The target is a bacterial pyridoxamine 5'-phosphate oxidase N-terminal domain-containing protein.

Target sequence: MKEVLNFLKANKVFFLATAENGIPHVRPFGFVMDCDGKLAFCTSIQKNVCKQLAANPNVEISCVDAQCNTLRIRGKAVFATSEETQRKALEAMPSLSNLYSVGDGKFEIFYLDEPKAVCSTMSGETQVLEV

Starting nanobody, numbered sequentially along the chain: EVQLVESGGGLVQPGGSLRLSCAASGFAFYVYAMSWVRQAPGKGLEWIGRIEYDGEAKYNPSLESLVTISRDNSKNTLYLQMNSLRAEDTATYYCARVFLDGGDYDDVEDLDVWGQGTTVTVSS

This is the structural model for those sequences.
Amino acid sequence: MKEVLNFLKANKVFFLATAENGIPHVRPFGFVMDCDGKLAFCTSIQKNVCKQLAANPNVEISCVDAQCNTLRIRGKAVFATSEETQRKALEAMPSLSNLYSVGDGKFEIFYLDEPKAVCSTMSGETQVLEV
Amino acid sequence: EVQLVESGGGLVQPGGSLRLSCAASGFAFYVYAMSWVRQAPGKGLEWIGRIEYDGEAKYNPSLESLVTISRDNSKNTLYLQMNSLRAEDTATYYCARVFLDGGDYDDVEDLDVWGQGTTVTVSS
């Protein structure tokens, strides 16, 4: 898990894909944390990504570093919103307090269940990373 | 440190034009959607428009004929071109960054970093 988390944090921006009725959707994400040993993220209940994950929890994440190594992560989104997880997110990224607060009714926390991570190099070498 | 700094405000006559700039630093500007918002004296915030990372823009329908949002990712700069200015366009103009957690709302509630604003006064 540390390798995956460090890769995402070092590159700061990664892309998270969802599906809606067989149609793919992808957008950049800028937040990730270790939440009780799980790779966790945040969003708002008001956003389409949240509705898409509720209907179809399958997610793929892609992130590329400066050496063109590509990390791909597949998993299933599980919402774990609570005062504790919201507080952890605000501690991990204090600027989130400009948008969200604990118990505001819109701040959602989710983690990836059954995560599978693969890192590939430009030369075609592939390594499965423990999540 | 993440910063947004607006410039280019000032006094302009009715019917005139003005181009505002927003200098961004401390983050990967090229991947963020960005917005312009204004606040007239004694009024609430009014969303002007949003520009995506690739330059596609959406506007508040009431302002669409008056404004153009553009960006130069090589200079980390966001622009607002305003034309045919009227007295009611007098306001403080803010640039702001859209937070990366799904990013699909066209309003002021998704904006995590704000500039200090630049004031535009339309008066003869």

All structures and effects on binding described here are predicted by computer, and none has been measured.

The first step makes G102F, D104H and D112L in the binder's CDR3, and is predicted to impair binding severely. In the starting design, Asp104 hydrogen-bonds to target Asn48, while Asp112 rests against target Leu99 and makes a backbone hydrogen bond to target Asn98. Gly102 grazes target Arg27, Phe29, Lys47 and Val49, where a phenyl ring may not fit. The variant cannot be placed reliably on the target, so no single cause emerges, and the starting design remains the running best.

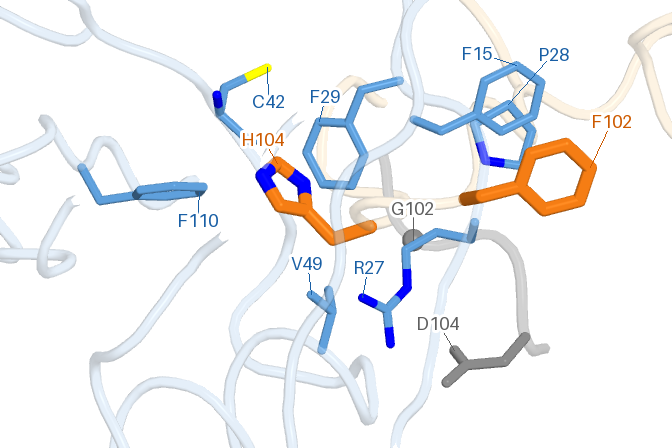
D104H and G102F laid onto the earlier pose near target Arg27, Phe29 and Val49, with old side chains gray, new ones orange and target residues blue. Dashes in these pictures mark polar contacts in a single prediction; the text goes by what most predictions agree on, which may be fewer bonds.

Combining L100I, D104L and Y105R is also strongly disfavored by the calculation. Binder Leu100 lies against target Val13, Pro28, Phe29 and Gly30, and its backbone hydrogen-bonds to that of Gly30. Isoleucine branches closer to the backbone and might disturb this pairing. The other mutations remove the binder carboxylate facing target Asn48 and the ring lying on target Gln46, but there is no dependable structure to show which change matters.

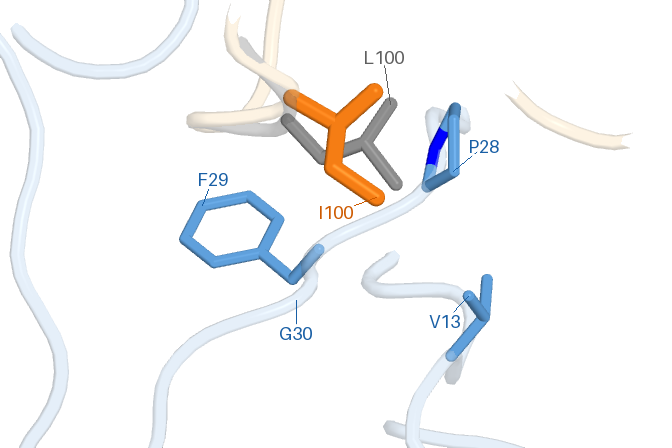
L100I beside target Val13, Pro28, Phe29 and Gly30.

With F99M, D101Y and L111I, the nanobody is far less likely to bind, by the model. Its Phe99 normally sits among the nonpolar target residues Cys42, Met93, Leu96 and Leu99, while its Leu111 only skims Leu99. Binder Asp101 forms a salt bridge with target Lys47, a hydrogen bond to target Tyr100 and a backbone hydrogen bond to target Thr43. A neutral tyrosine cannot keep the salt bridge, one possible reason why no convincing complex forms.

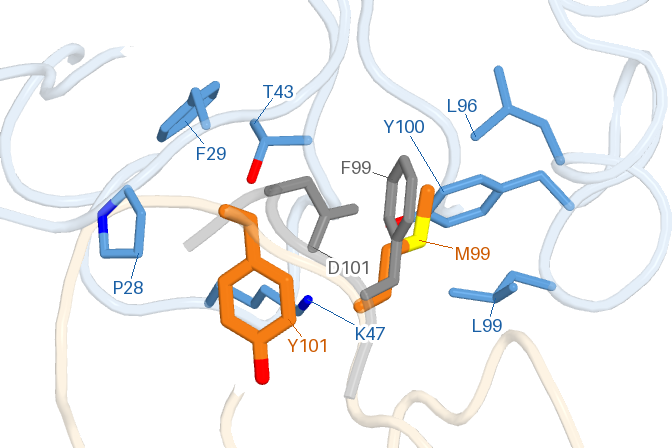
D101Y and F99M overlaid on the earlier pose, with target Thr43, Lys47, Leu96, Leu99 and Tyr100.

L100Q alone is predicted to be very damaging. The leucine's fit against target Val13, Pro28 and Phe29 gives way to an uncertain binding mode. Glutamine is longer and more polar, and its amide may land where this patch cannot accommodate it.

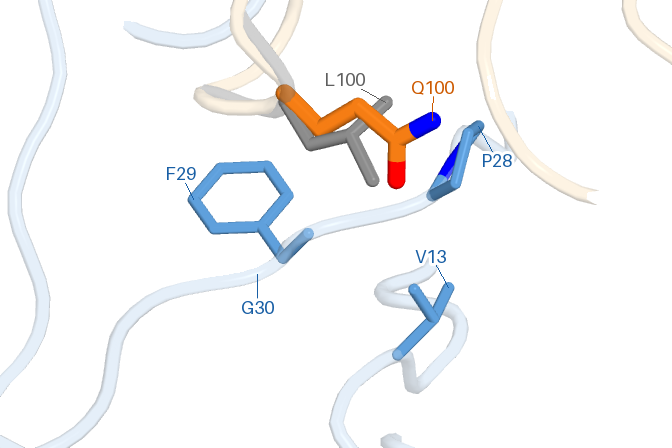
L100Q facing target Val13 and the stretch from Pro28 to Gly30.

Y30F, in CDR1, is predicted to improve binding and gives a new running best. The mutation removes a hydroxyl from a ring that has no lasting contact with the target before or after. Elsewhere, binder Asp104 loses a hydrogen bond to target Asn48, and binder Asp112 loses its bond to target Asn98. The contacts do not explain the gain.

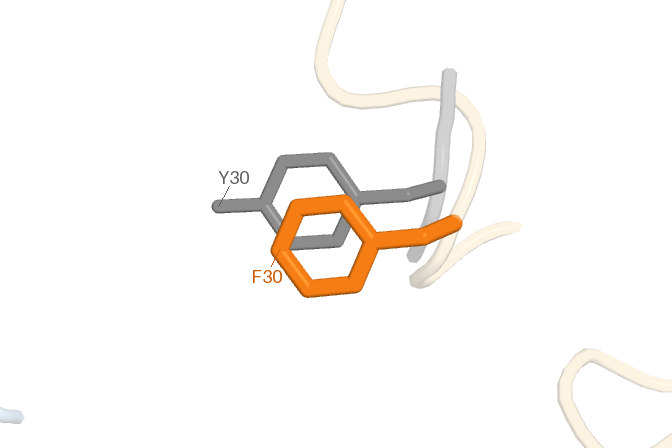
Y30F, with no target residue near enough to draw.

At the neighboring position, V31A is expected to hurt and is not kept. Both side chains touch target Val13, though alanine offers less nonpolar surface. Binder Tyr32 now meets Val13 too, and binder Tyr105 engages target Gln46, but binder Asp107 loses the contact with target Lys47 and hydrogen bonds to target Asn48 that it has in the running best. That exchange may be a poor one.

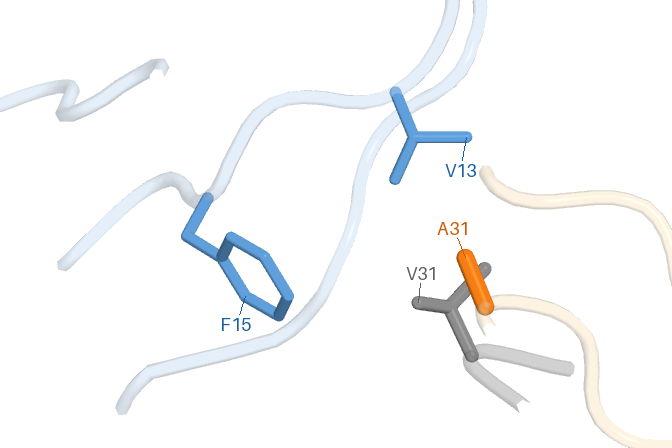
V31A next to target Val13 and Phe15.

The calculation heavily disfavors the next step, Y32G, L100F and D101Y. Binder Tyr32 only brushes target Val13, but the other mutations put large rings in place of Leu100, beside target Pro28, and Asp101, the partner of target Lys47. Crowding and lost charge are both plausible causes, although the variant's placement is too uncertain to tell.

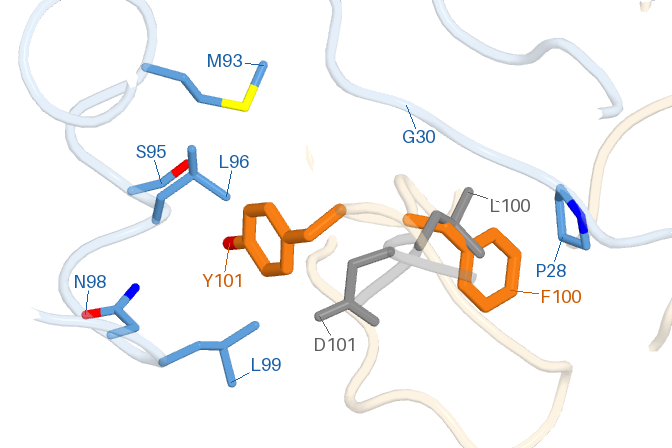
D101Y and L100F with target Pro28, Gly30, Met93, Leu96 and Leu99.

F99L by itself is predicted to impair binding greatly. The new leucine still reaches target Leu96 and Leu99 and adds target Tyr100, but it lets go of target Met93. Binder Asp107 again loses its hold on target Lys47 and Asn48, while new contacts form elsewhere, including a hydrogen bond from binder Asp112 to target Ser95. The broad phenyl ring probably fills this hydrophobic site better than leucine does.

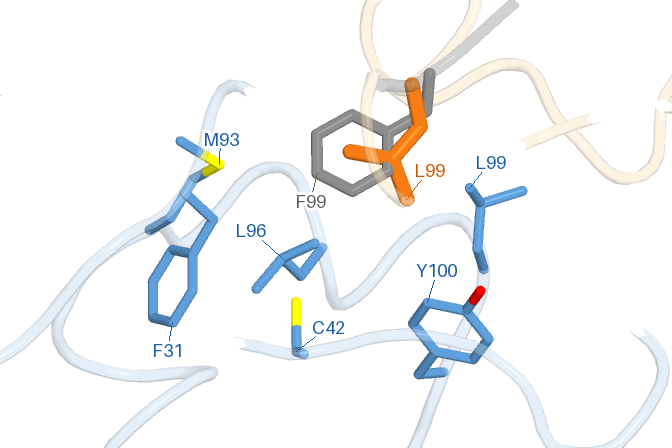
F99L among target Phe31, Cys42, Met93, Leu96, Leu99 and Tyr100.

L100V is expected to hurt badly. No reliable pose replaces the one in which leucine covers target Val13, Pro28 and Phe29. Valine is nonpolar too, but it is shorter and branches next to the backbone, which suggests that hydrophobicity alone is not enough here.

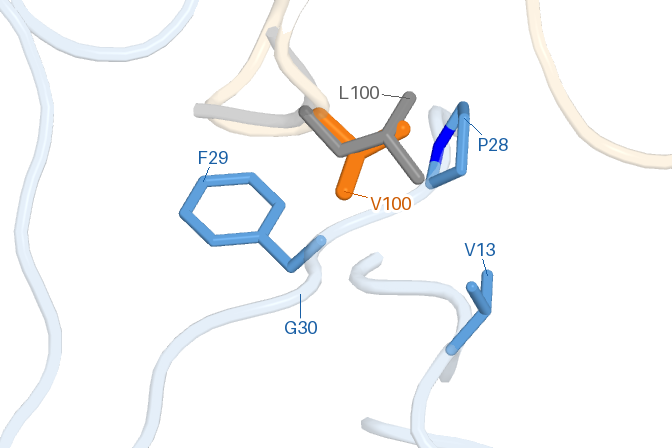
L100V near target Val13, Pro28, Phe29 and Gly30.

Together, V31A, Y105I and V108I are predicted to be advantageous, and all join Y30F in the running best. Binder Ala31 keeps the contact with target Val13, and Ile105 leans on target Lys47 where the tyrosine had no stable partner. Ile108 gives up the valine's faint contacts. Binder Asp104 takes over from Asp107 at target Asn48. Since V31A alone was disfavored, the isoleucines presumably contribute, but their roles cannot be separated.

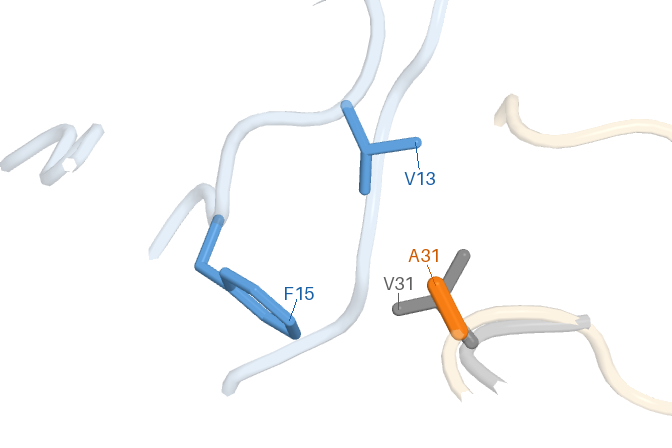
V31A with target Val13 and Phe15.

L100Y, G103D and D104Y make the design less likely to bind, by the model. The tyrosine at binder position 100 preserves the backbone bond to target Gly30 and most of the packing, and Asp103 gains a salt bridge with target Arg27. Binder Tyr104, however, abandons target Asn48. That loss, the added bulk or the removal of a flexible glycine could outweigh the new charge pair.

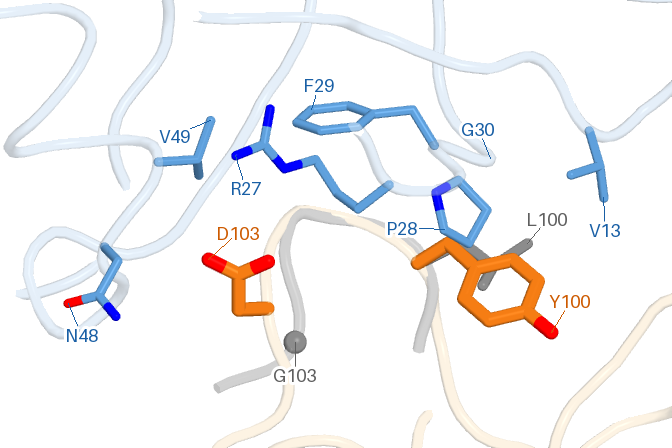
L100Y and G103D with target Val13, Arg27, Pro28, Phe29 and Asn48.

D101L is predicted to be highly damaging. Leucine roughly shares aspartate's shape but can neither pair with target Lys47 nor accept a side-chain hydrogen bond from target Tyr100, and the complex becomes ill-defined. This isolated mutation points to the carboxylate as the important feature.

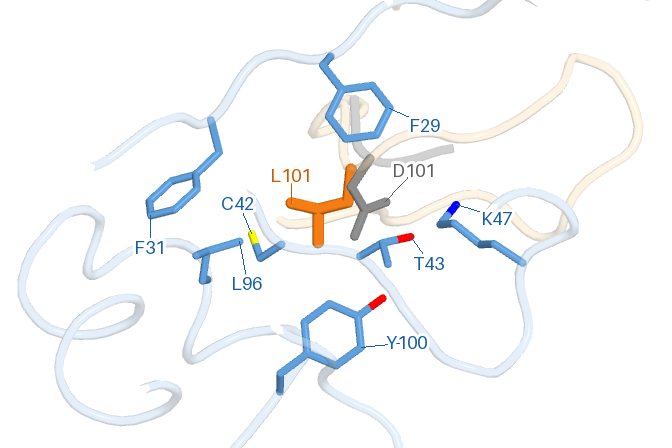
D101L amid target Phe29, Thr43, Lys47 and Tyr100.

G103E is strongly disfavored by the calculation. Where glycine only grazes target Lys47, glutamate lies along target Arg27 and forms a salt bridge with it, so the contacts do not account for the result. Perhaps the loop needs a backbone conformation that glycine adopts most easily.

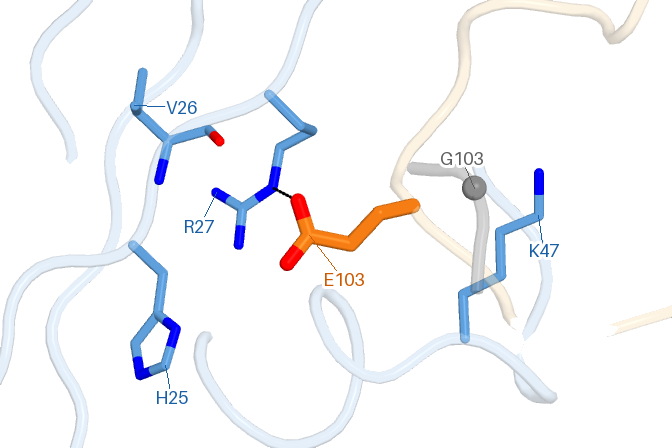
G103E near target His25, Val26, Arg27 and Lys47.

L100N is predicted to be tolerated, with little change either way, so the running best keeps leucine. Asparagine retains the backbone bond to target Gly30 and the packing against target Pro28 and Phe29. It loses target Val13, and binder Asp104 loses its hydrogen bond to target Asn48. Unlike glutamine or valine, asparagine matches leucine in length and branch point, so shape may matter more than polarity here.

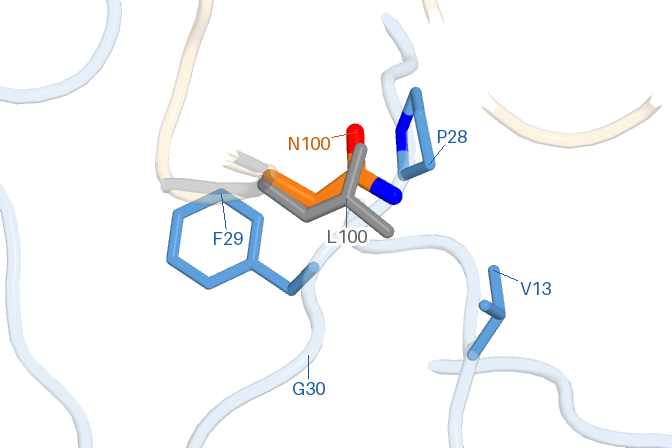
L100N alongside target Val13, Pro28, Phe29 and Gly30.

The mutation D110E is expected to hurt. Binder Asp110 sits against target Lys47 in a salt bridge, whereas glutamate leaves that partner and merely brushes target Leu99. The charge is unchanged, so the extra methylene probably puts it in the wrong place, and added contacts from binder Asp104 do not appear to compensate.

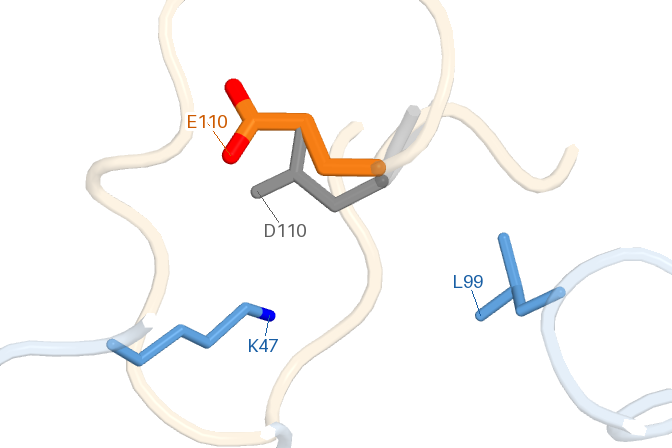
D110E with target Lys47 and Leu99.

G103R leaves the nanobody much less likely to bind, by the model. The glycine's light touch on target Lys47 is replaced by no credible pose at all. Target Lys47 and Arg27 might repel arginine, but since glutamate also fares badly, losing glycine's small size or flexibility is the simpler inference.

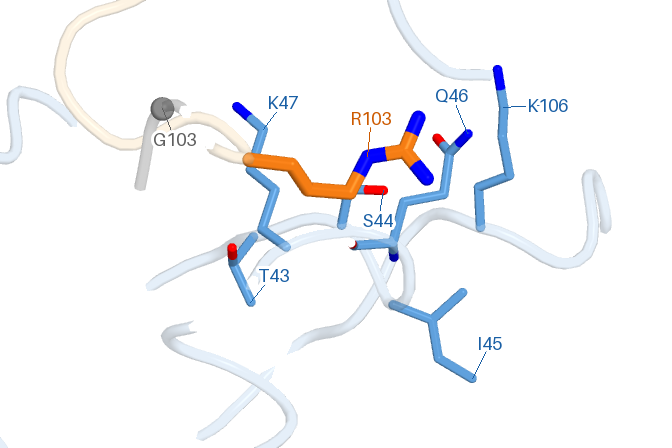
G103R superimposed on the earlier pose, near target Thr43, Gln46, Lys47 and Lys106.

D104K, L111V and D112R are jointly predicted to impair binding sharply. Positive side chains replace the aspartates that meet target Asn48 and Leu99, and binder Leu111, a marginal contact, shrinks. Reversing these charges near target Lys47 may be costly, though without a trustworthy structure no one mutation can be blamed.

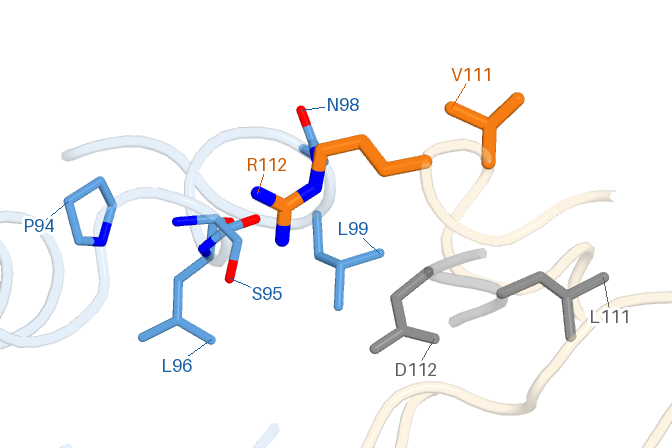
D112R and L111V set onto the earlier pose, beside target Ser95, Leu96, Asn98 and Leu99.

A33G, in CDR1, is expected to help and enters the running best. Neither alanine nor glycine makes a persistent contact with the target, so the interface offers no direct explanation. Removing the methyl group may let the binder's loops settle differently.

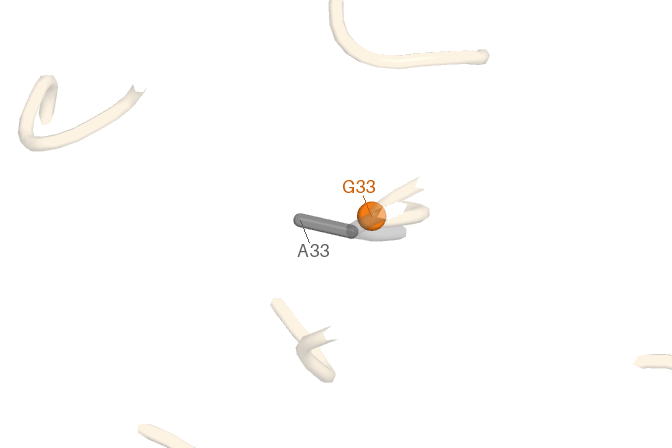
A33G, with no target residue within drawing range.

The best design overall carries Y30F, V31A, A33G, Y105I and V108I. The calculation favors it far above the start, and its interface is predicted with confidence.

Final sequence: EVQLVESGGGLVQPGGSLRLSCAASGFAFFAYGMSWVRQAPGKGLEWIGRIEYDGEAKYNPSLESLVTISRDNSKNTLYLQMNSLRAEDTATYYCARVFLDGGDIDDIEDLDVWGQGTTVTVSS

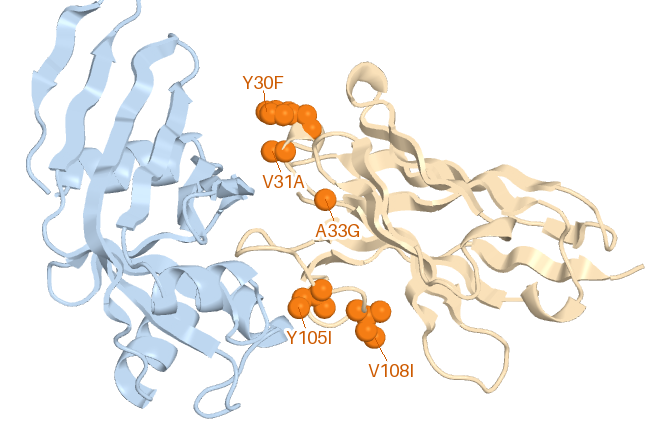
The whole final complex, with the target pale blue, the binder pale orange and the side chains that differ from the start as orange spheres.

Against this target, the predictions favor a binder whose CDR3 carries most of the interface. They prefer phenylalanine at binder position 99, against target Met93, Leu96 and Leu99, and a leucine-shaped residue at 100, lying on target Pro28 and Phe29 with its backbone bonded to target Gly30. They also favor aspartates at binder positions 101 and 110 to pair with target Lys47, and glycine at 103. Binder Asp104 at target Asn48, Ile105 at target Gln46 and Lys47, and Asp112 at target Leu99 have support only from combined mutations. Outside CDR3, binder Ala31 touches target Val13, and binder Tyr53 rests on target Phe15 and Pro28.

The predicted gains come from modest changes around this core, some with no direct target contact. The calculation argues against neutralizing the binder's Asp101, lengthening its Asp110, trading its Phe99 ring for an aliphatic chain, departing from leucine's shape at position 100, or replacing its Gly103, even to gain a salt bridge.